# Swaps in a minibinder against a YolD-like protein

The binder covered a patch of the YolD-like protein from Alicyclobacillus acidocaldarius made up of one face of a helix, a neighbouring loop and a short stretch near the C-terminus. The surface mixed hydrophobic side chains with polar and charged ones. Structures and outcomes alike were computed, with each effect judged by comparing predicted complexes, and nothing was measured.

Target sequence: MMLPEHRELMAQLQRERSRRKPPMLTEERMAELQYTLCEAIHEERAVRVTVFTPERDVVLVGRVPVHGRELRVRTTGGERVVRLDDVIGIE

Starting binder, 66 residues: MSISEVIKELKELLPKVKDKPELYKAMKEVIDELEEIEKEGGDDSDDKAYRLMFIAGVLKIIAKIN

Predicted complex (target, then binder):
Amino acid sequence: MMLPEHRELMAQLQRERSRRKPPMLTEERMAELQYTLCEAIHEERAVRVTVFTPERDVVLVGRVPVHGRELRVRTTGGERVVRLDDVIGIE
Amino acid sequence: MSISEVIKELKELLPKVKDKPELYKAMKEVIDELEEIEKEGGDDSDDKAYRLMFIAGVLKIIAKIN
């Protein structure tokens, strides 16, 4: 019979192994994202931003003014604030 | 480009963006986080370092546009 604290530890390890994680940034992917974002800001062009969340990827469409470390994606439904830390795609 | 080179570039830009407090704060945060990674040198830090270097590149672009 497993002790309660051992069962809790095993559950924590299982959750950590099952937790979805953002894709790793390669050097090529990083450059692609930076270029596309720079172009969109300079041209004031709407883009599709893919945002990592613990549950699923979320796609936002709109212009992307940057304030500090955040994108403020101006969608038709309003402004959505997204951290650059969580951006995994821009097209 | 190395973590050290990115830190150096951001530090050179900091005084030029003091009039933009959100940008200044973001740059300072990224510098501090990158310095912590250099100091500790763990394996998980490569992925975090690439993310921070992505953010640093964006901040540099914004600083030069404005």

In the starting model, the binder's third helix lay against the target's helix around Met30 to Cys38 and reached target Leu84 and Asp85. Its second helix met the target loop at Gly68 and Arg69. Each mutant was compared with the parent sequence, meaning the best design up to that point.

## E22R + L52I

Binder Glu22, in the second helix, grazed target His67, Gly68 and Arg72, while Leu52, in the third, brushed target Arg69. The way I read the prediction, E22R + L52I was a large loss for binding. The mutant had no reliable placement on the target. Positive charge near target arginines or a β-branched residue in a helix could have been responsible, but neither swap was tested alone.

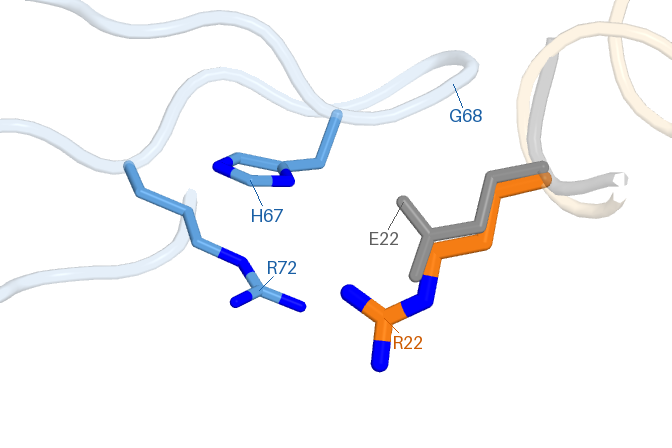
E22R with target His67, Gly68 and Arg72, showing the old side chain in gray, the new one in orange and the target's residues in blue. The close-ups each come from a single predicted structure, whose polar contacts are dashed; the description keeps to bonds found in a majority of the models.

## F54L

Binder Phe54, in the third helix, packed against target Leu25, Met30, Leu33 and Gln34, and its backbone hydrogen-bonded to Gln34. Relative to the parent sequence, F54L made a much poorer predicted binder. Leucine kept Met30 and Gln34, including the hydrogen bond, but lost Leu25 and Leu33. It probably filled this hydrophobic site less completely than the ring.

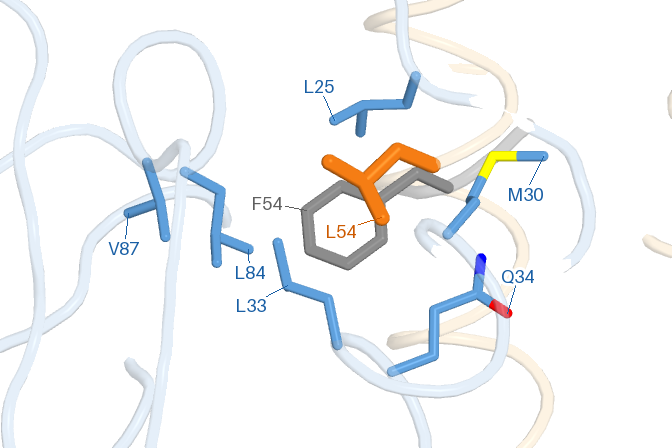
F54L with target Leu25, Met30, Leu33 and Gln34.

## I61R

Binder Ile61, late in the third helix, rested on target Cys38. Mutant I61R showed a large gain in predicted affinity and became the parent sequence. Arginine kept Cys38 and added both packing and a hydrogen bond to target Gln34. Its long stem and polar tip seemed to suit this mixed surface. The binder also shifted, bringing its Ala26 onto target Val66 and His67 and its Val30 onto Gly68, while its Glu29 lost a salt bridge to target Arg69.

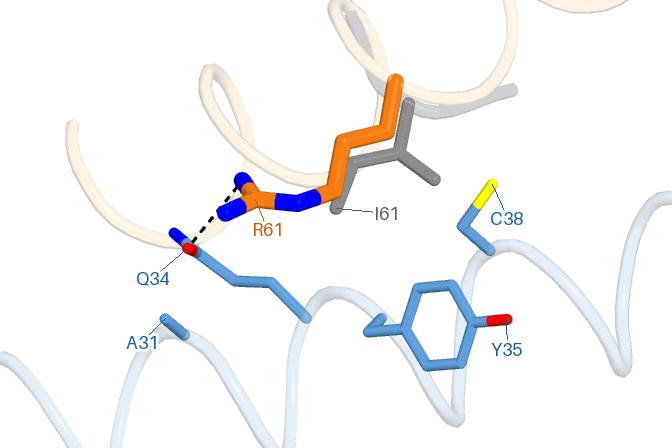
I61R with target Ala31, Gln34, Tyr35 and Cys38.

## D47E + I55T

In the binder's third helix, Asp47 formed a salt bridge with target Arg83 and lay near the like-charged Asp85. Binder Ile55 packed on target Gly68, Arg69 and Glu70. The computed outcome of D47E + I55T was negative for binding. In a shifted pose, Glu47 touched target Pro22, and Thr55 packed on Leu84 and hydrogen-bonded to Asp85. Those bonds may not have repaid the lost salt bridge and loop packing, though the swaps could not be separated.

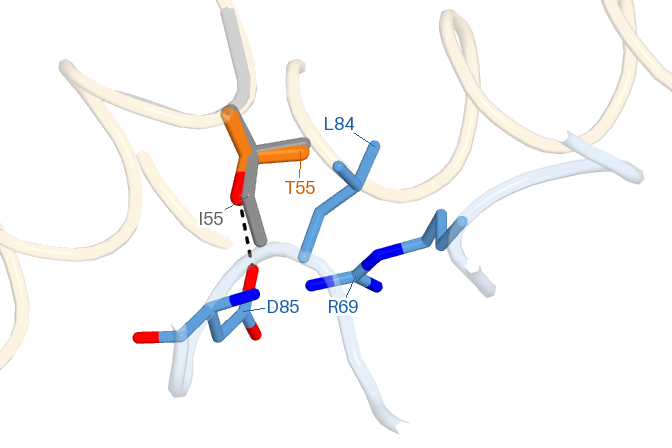
I55T with target Arg69, Leu84 and Asp85.

## K8A

Binder Lys8, in the first helix, had no steady contact with the target. K8A brought essentially no change from the parent sequence in predicted binding. Alanine made no lasting contact either, as expected away from the interface, and the swap was not kept.

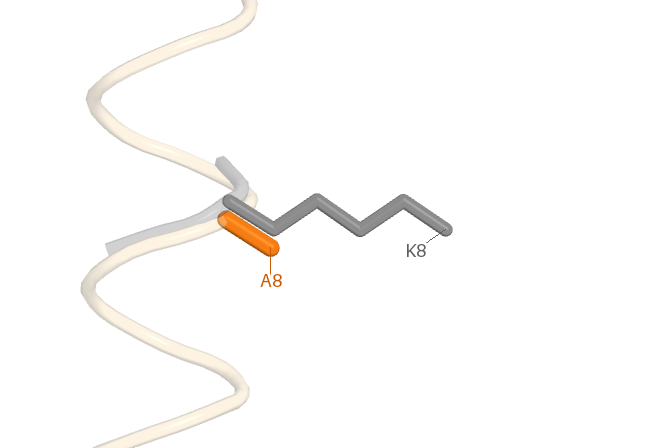
K8A, with no target residue close enough to be drawn.

## I55Y

Binder Ile55 lay against the target loop from Gly68 to Glu70. As I read the models, I55Y was a loss for binding. Tyrosine retained that packing and added a hydrogen bond to the backbone of target Leu71. Elsewhere, binder Ala26 lost target Val66, and binder Arg51 gained a salt bridge to Asp85 but approached the like-charged Arg83. The ring may have disturbed its neighbours, although the contacts gave no clear explanation.

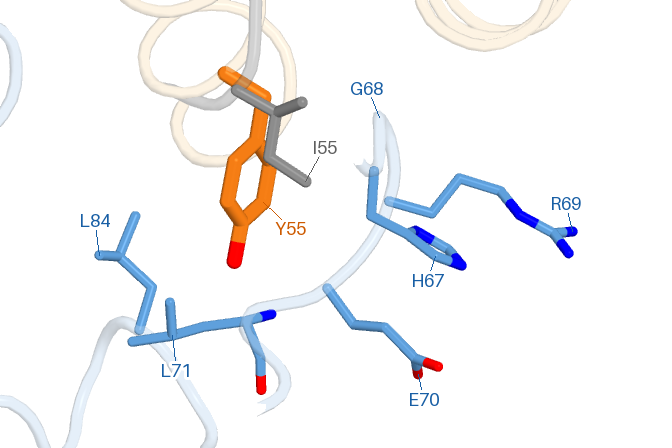
I55Y with target Gly68, Arg69, Glu70 and Leu71.

## F54I + L59F

In the parent sequence, binder Phe54 packed among target Met30, Leu33, Gln34, Leu37 and Leu84. Binder Leu59, on the same helix, only skimmed target Val66. F54I + L59F made the design a far poorer binder in the prediction. The pose moved, and Ile54 packed only on Met30 while keeping the backbone bond to Gln34. Phe59 reached target Arg69 and Leu84. The lost packing at 54 was a plausible cause, echoing F54L, but Phe59 may have contributed.

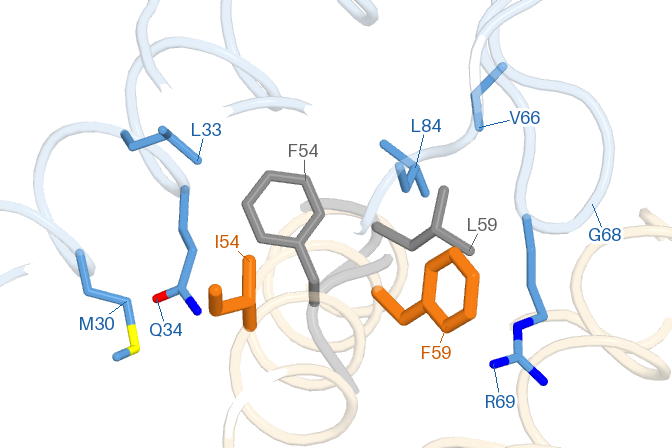
F54I + L59F with target Met30, Leu33, Gln34, Val66, Arg69 and Leu84.

## I65T

Binder Ile65, at the end of the third helix, covered target Cys38 and His42. Mutant I65T lost predicted affinity. Threonine held no steady contact with the target, probably because it was too short and polar to cover this edge of the site.

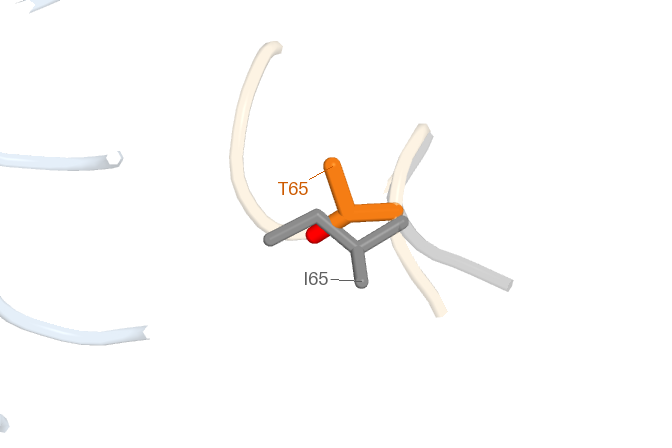
I65T, with no target residue close enough to be drawn.

## R61D

Binder Arg61 hydrogen-bonded to target Gln34 and packed on Gln34 and Cys38. Computed against the parent sequence, R61D came out negative for binding. The binder shifted, and aspartate packed on target Cys38 and His42, hydrogen-bonding to the latter. That bond apparently did not replace the hold on Gln34 and the pose that accompanied it.

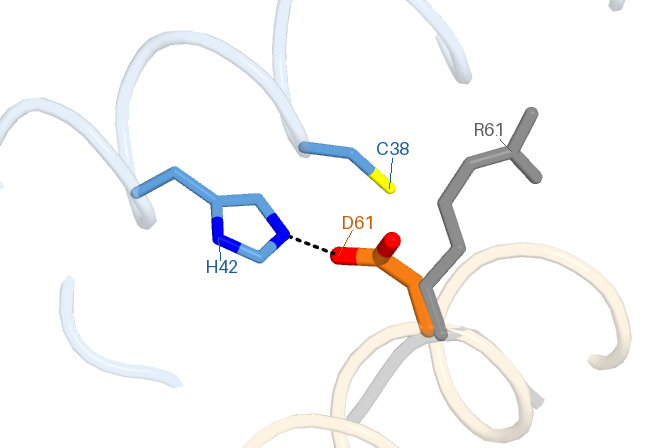
R61D with target Cys38 and His42.

## V30L + I55D

Binder Val30, in the second helix, touched target Gly68, and binder Ile55 packed along Gly68 to Glu70. V30L + I55D left predicted binding about level with the parent sequence and was not carried forward. In a new pose, Leu30 packed on target Arg69 and Asp55 formed a salt bridge with it. Asp55 also packed on target Leu84 and Asp85, bonding to the backbone of Asp85 despite their like charges. Gains and losses may have cancelled.

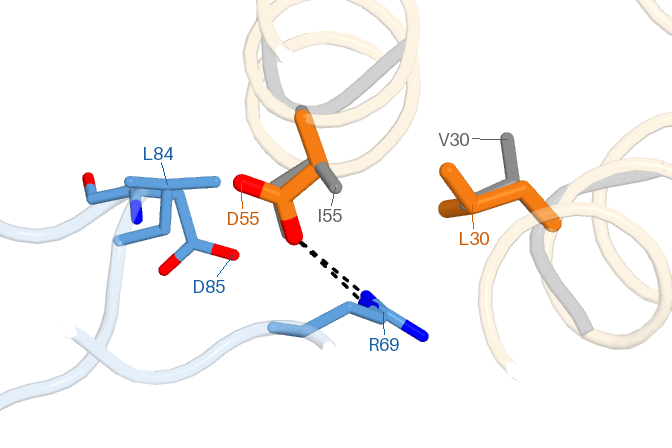
V30L + I55D with target Arg69, Leu84 and Asp85.

## R61N

Binder Arg61 spanned target Gln34 and Cys38. To my eye, the prediction made R61N a loss for binding. Asparagine kept only the Cys38 contact. Although it could donate hydrogen bonds, it was probably too short to engage Gln34.

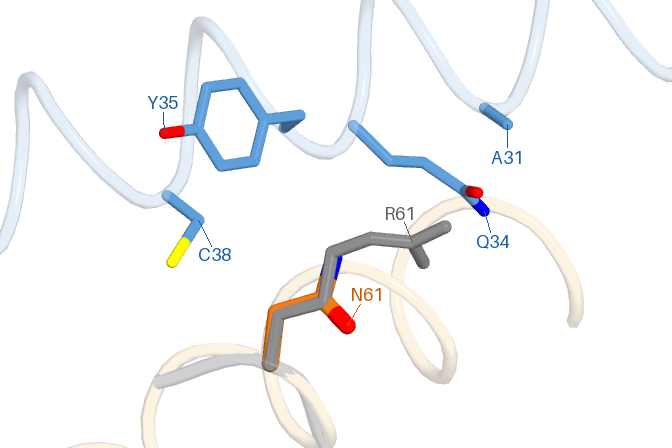
R61N with target Gln34, Tyr35 and Cys38.

## A26V + R61E

Binder Ala26, in the second helix, sat against target Val66 and His67, and binder Arg61 held Gln34 and Cys38. Relative to the parent sequence, A26V + R61E gave a much weaker predicted binder. The pose changed, leaving Val26 on target Gly68 and Glu61 on Cys38 alone. Losing Gln34 probably mattered, and extra bulk beside the loop may have added to the cost.

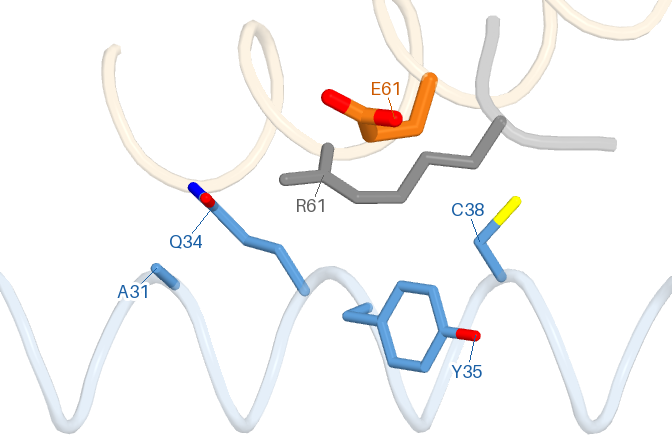
R61E with target Gln34, Tyr35 and Cys38.

## R61L

Binder Arg61 supplied packing on target Gln34 and Cys38 as well as a hydrogen bond to Gln34. Mutant R61L showed a large loss in computed affinity. Leucine packed on both residues and on target Tyr35, but the hydrogen bond disappeared and the binder shifted. As with the original isoleucine, hydrophobic contact alone seemed insufficient here.

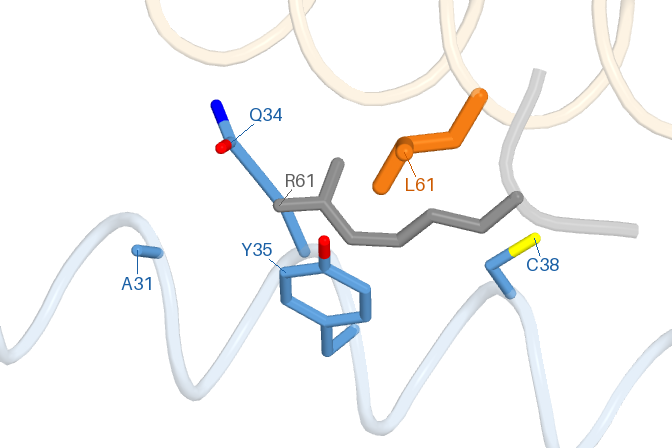
R61L with target Gln34, Tyr35 and Cys38.

## R61A + I65N

Binder Arg61 and Ile65 together covered target Gln34, Cys38 and His42. The computed outcome of R61A + I65N was strongly negative for binding. The binder moved, Ala61 scarcely reached Cys38, and Asn65 made no lasting contact. Both swaps probably hurt, since single swaps had already shown each position to be sensitive.

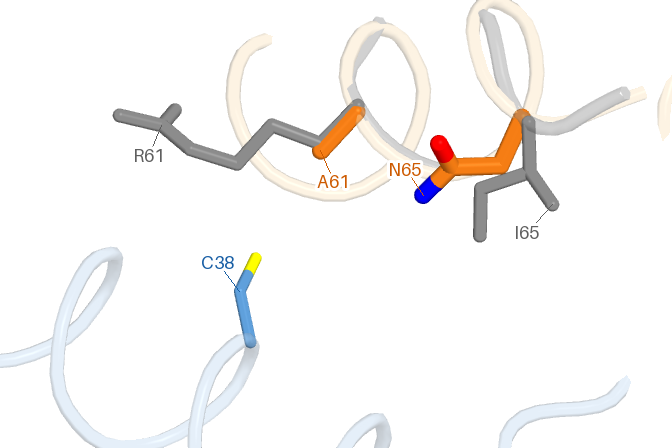
R61A + I65N with target Cys38.

## F54Y

The ring of binder Phe54 sat among target Met30, Leu33, Gln34, Leu37 and Leu84. F54Y was a large regression from the parent sequence in predicted binding. No dependable pose emerged, so new contacts could not be assigned. The added hydroxyl may have lacked room or a polar partner in this largely hydrophobic pocket.

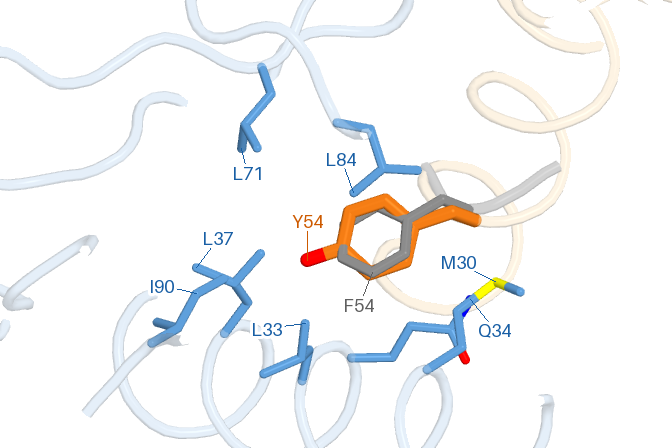
F54Y with target Met30, Leu33, Gln34, Leu37 and Leu84.

## A26S + L59E

Binder Ala26 packed on target Val66 and His67, and binder Leu59 lightly touched Val66. My reading of the models was that A26S + L59E cost a great deal of binding. Ser26 only grazed target Gly68, Glu59 stayed marginal to Val66, and binder Val30 lost Gly68. Polar groups may have suited this nonpolar spot poorly, or weakened the packing between the binder's own helices. Neither swap was isolated.

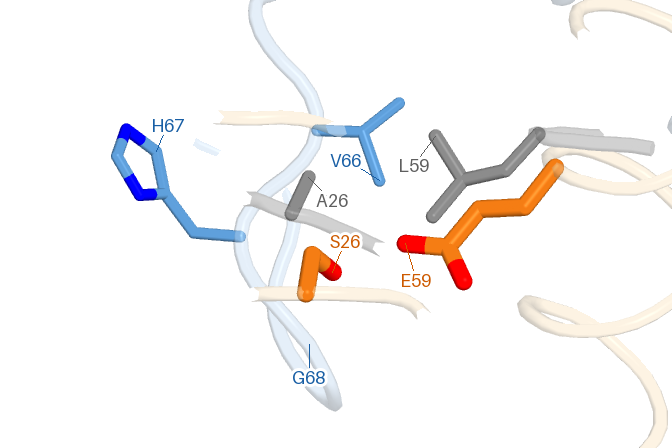
A26S + L59E with target Val66, His67 and Gly68.

## D47A + F54N

Binder Asp47 paired with target Arg83, and binder Phe54 filled the hydrophobic pocket. Against the parent sequence, D47A + F54N made a far poorer modelled binder. The pose shifted and Ala47 had no steady contact. Asn54 added a side-chain hydrogen bond to target Gln34 but packed only on Met30. Losing the ring was the likelier cause, given the other swaps at 54, although the salt bridge vanished too.

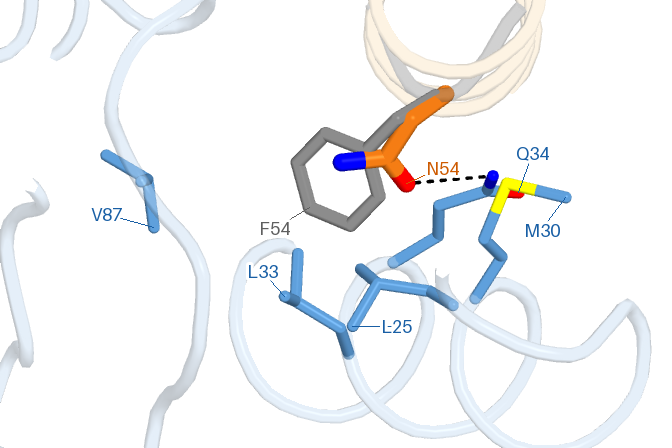
F54N with target Leu25, Met30, Leu33 and Gln34.

## D47E + Y50N

Binder Asp47 bridged to target Arg83 close to Asp85. One turn along the helix, binder Tyr50 packed on target Met24, Met30, Leu84 and Asp85. Mutant D47E + Y50N gained predicted affinity and became the parent sequence. Glu47 only brushed Arg83 and Asp85, and Asn50 only brushed Leu84, while binder Glu29 gained packing on target Gly68 and Arg69. Relief of crowding or charge repulsion might have helped, but the contacts did not really explain the gain. Neither swap could be credited alone, and D47E had earlier been part of a losing pair.

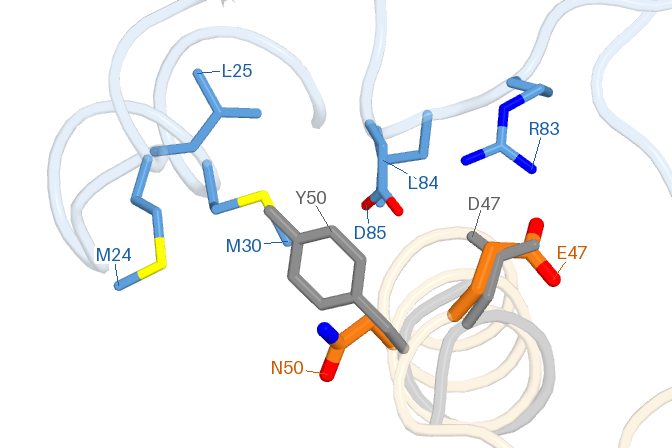
D47E + Y50N with target Met24, Met30, Arg83, Leu84 and Asp85.

## S45E

Binder Ser45, in the loop before the third helix, made no persistent contact with the target. Computed against the parent sequence, S45E was about flat for binding and was not kept. Glutamate also stayed clear of the target, which probably left its charge with little effect.

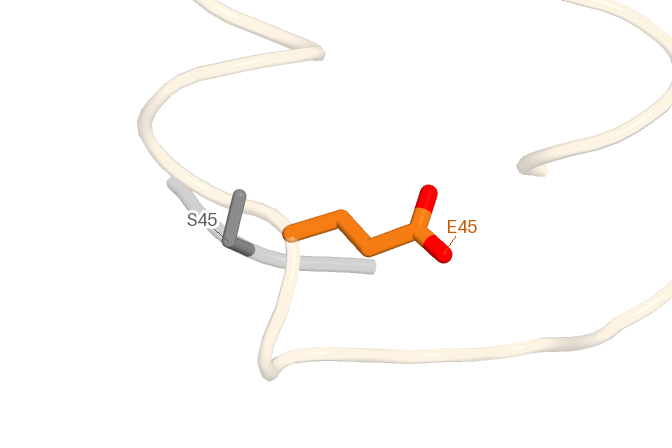
S45E, with no target residue close enough to be drawn.

## The resulting design

The best design overall carried D47E + Y50N + I61R. It was predicted to bind far better than the start, and its interface was modelled with confidence.

Final sequence: MSISEVIKELKELLPKVKDKPELYKAMKEVIDELEEIEKEGGDDSDEKANRLMFIAGVLKRIAKIN

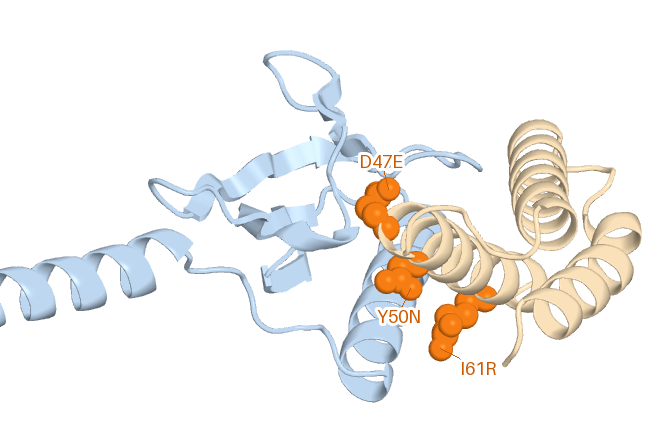
The whole final complex, with the target in pale blue, the binder in pale orange and the side chains that differ from the start as orange spheres.

## What the target wanted from a binder

The predictions favored a third helix anchored at three binder positions. Phenylalanine at 54 filled the pocket of target Met30, Leu33, Leu37 and Leu84. Arginine at 61 both packed on and hydrogen-bonded to target Gln34. Isoleucine at 65 covered target Cys38 and His42. Binder Val58 and Ile62 completed this face, though neither was varied.

Along the target loop, the models favored keeping small, nonpolar Ala26, on evidence from paired swaps only. Binder Ile55 also packed on this loop, with aspartate tolerated there alongside V30L. Binder Glu29 and Glu33, never swapped, formed salt bridges with target Arg69 in the final model. Glu47 and Asn50 were favored as a pair, and the swaps at binder positions 8 and 45 made little difference.

The swaps to avoid, by these predictions, were smaller residues or tyrosine at 54, shorter or purely hydrophobic residues at 61, small polar residues at 65, and tyrosine at 55.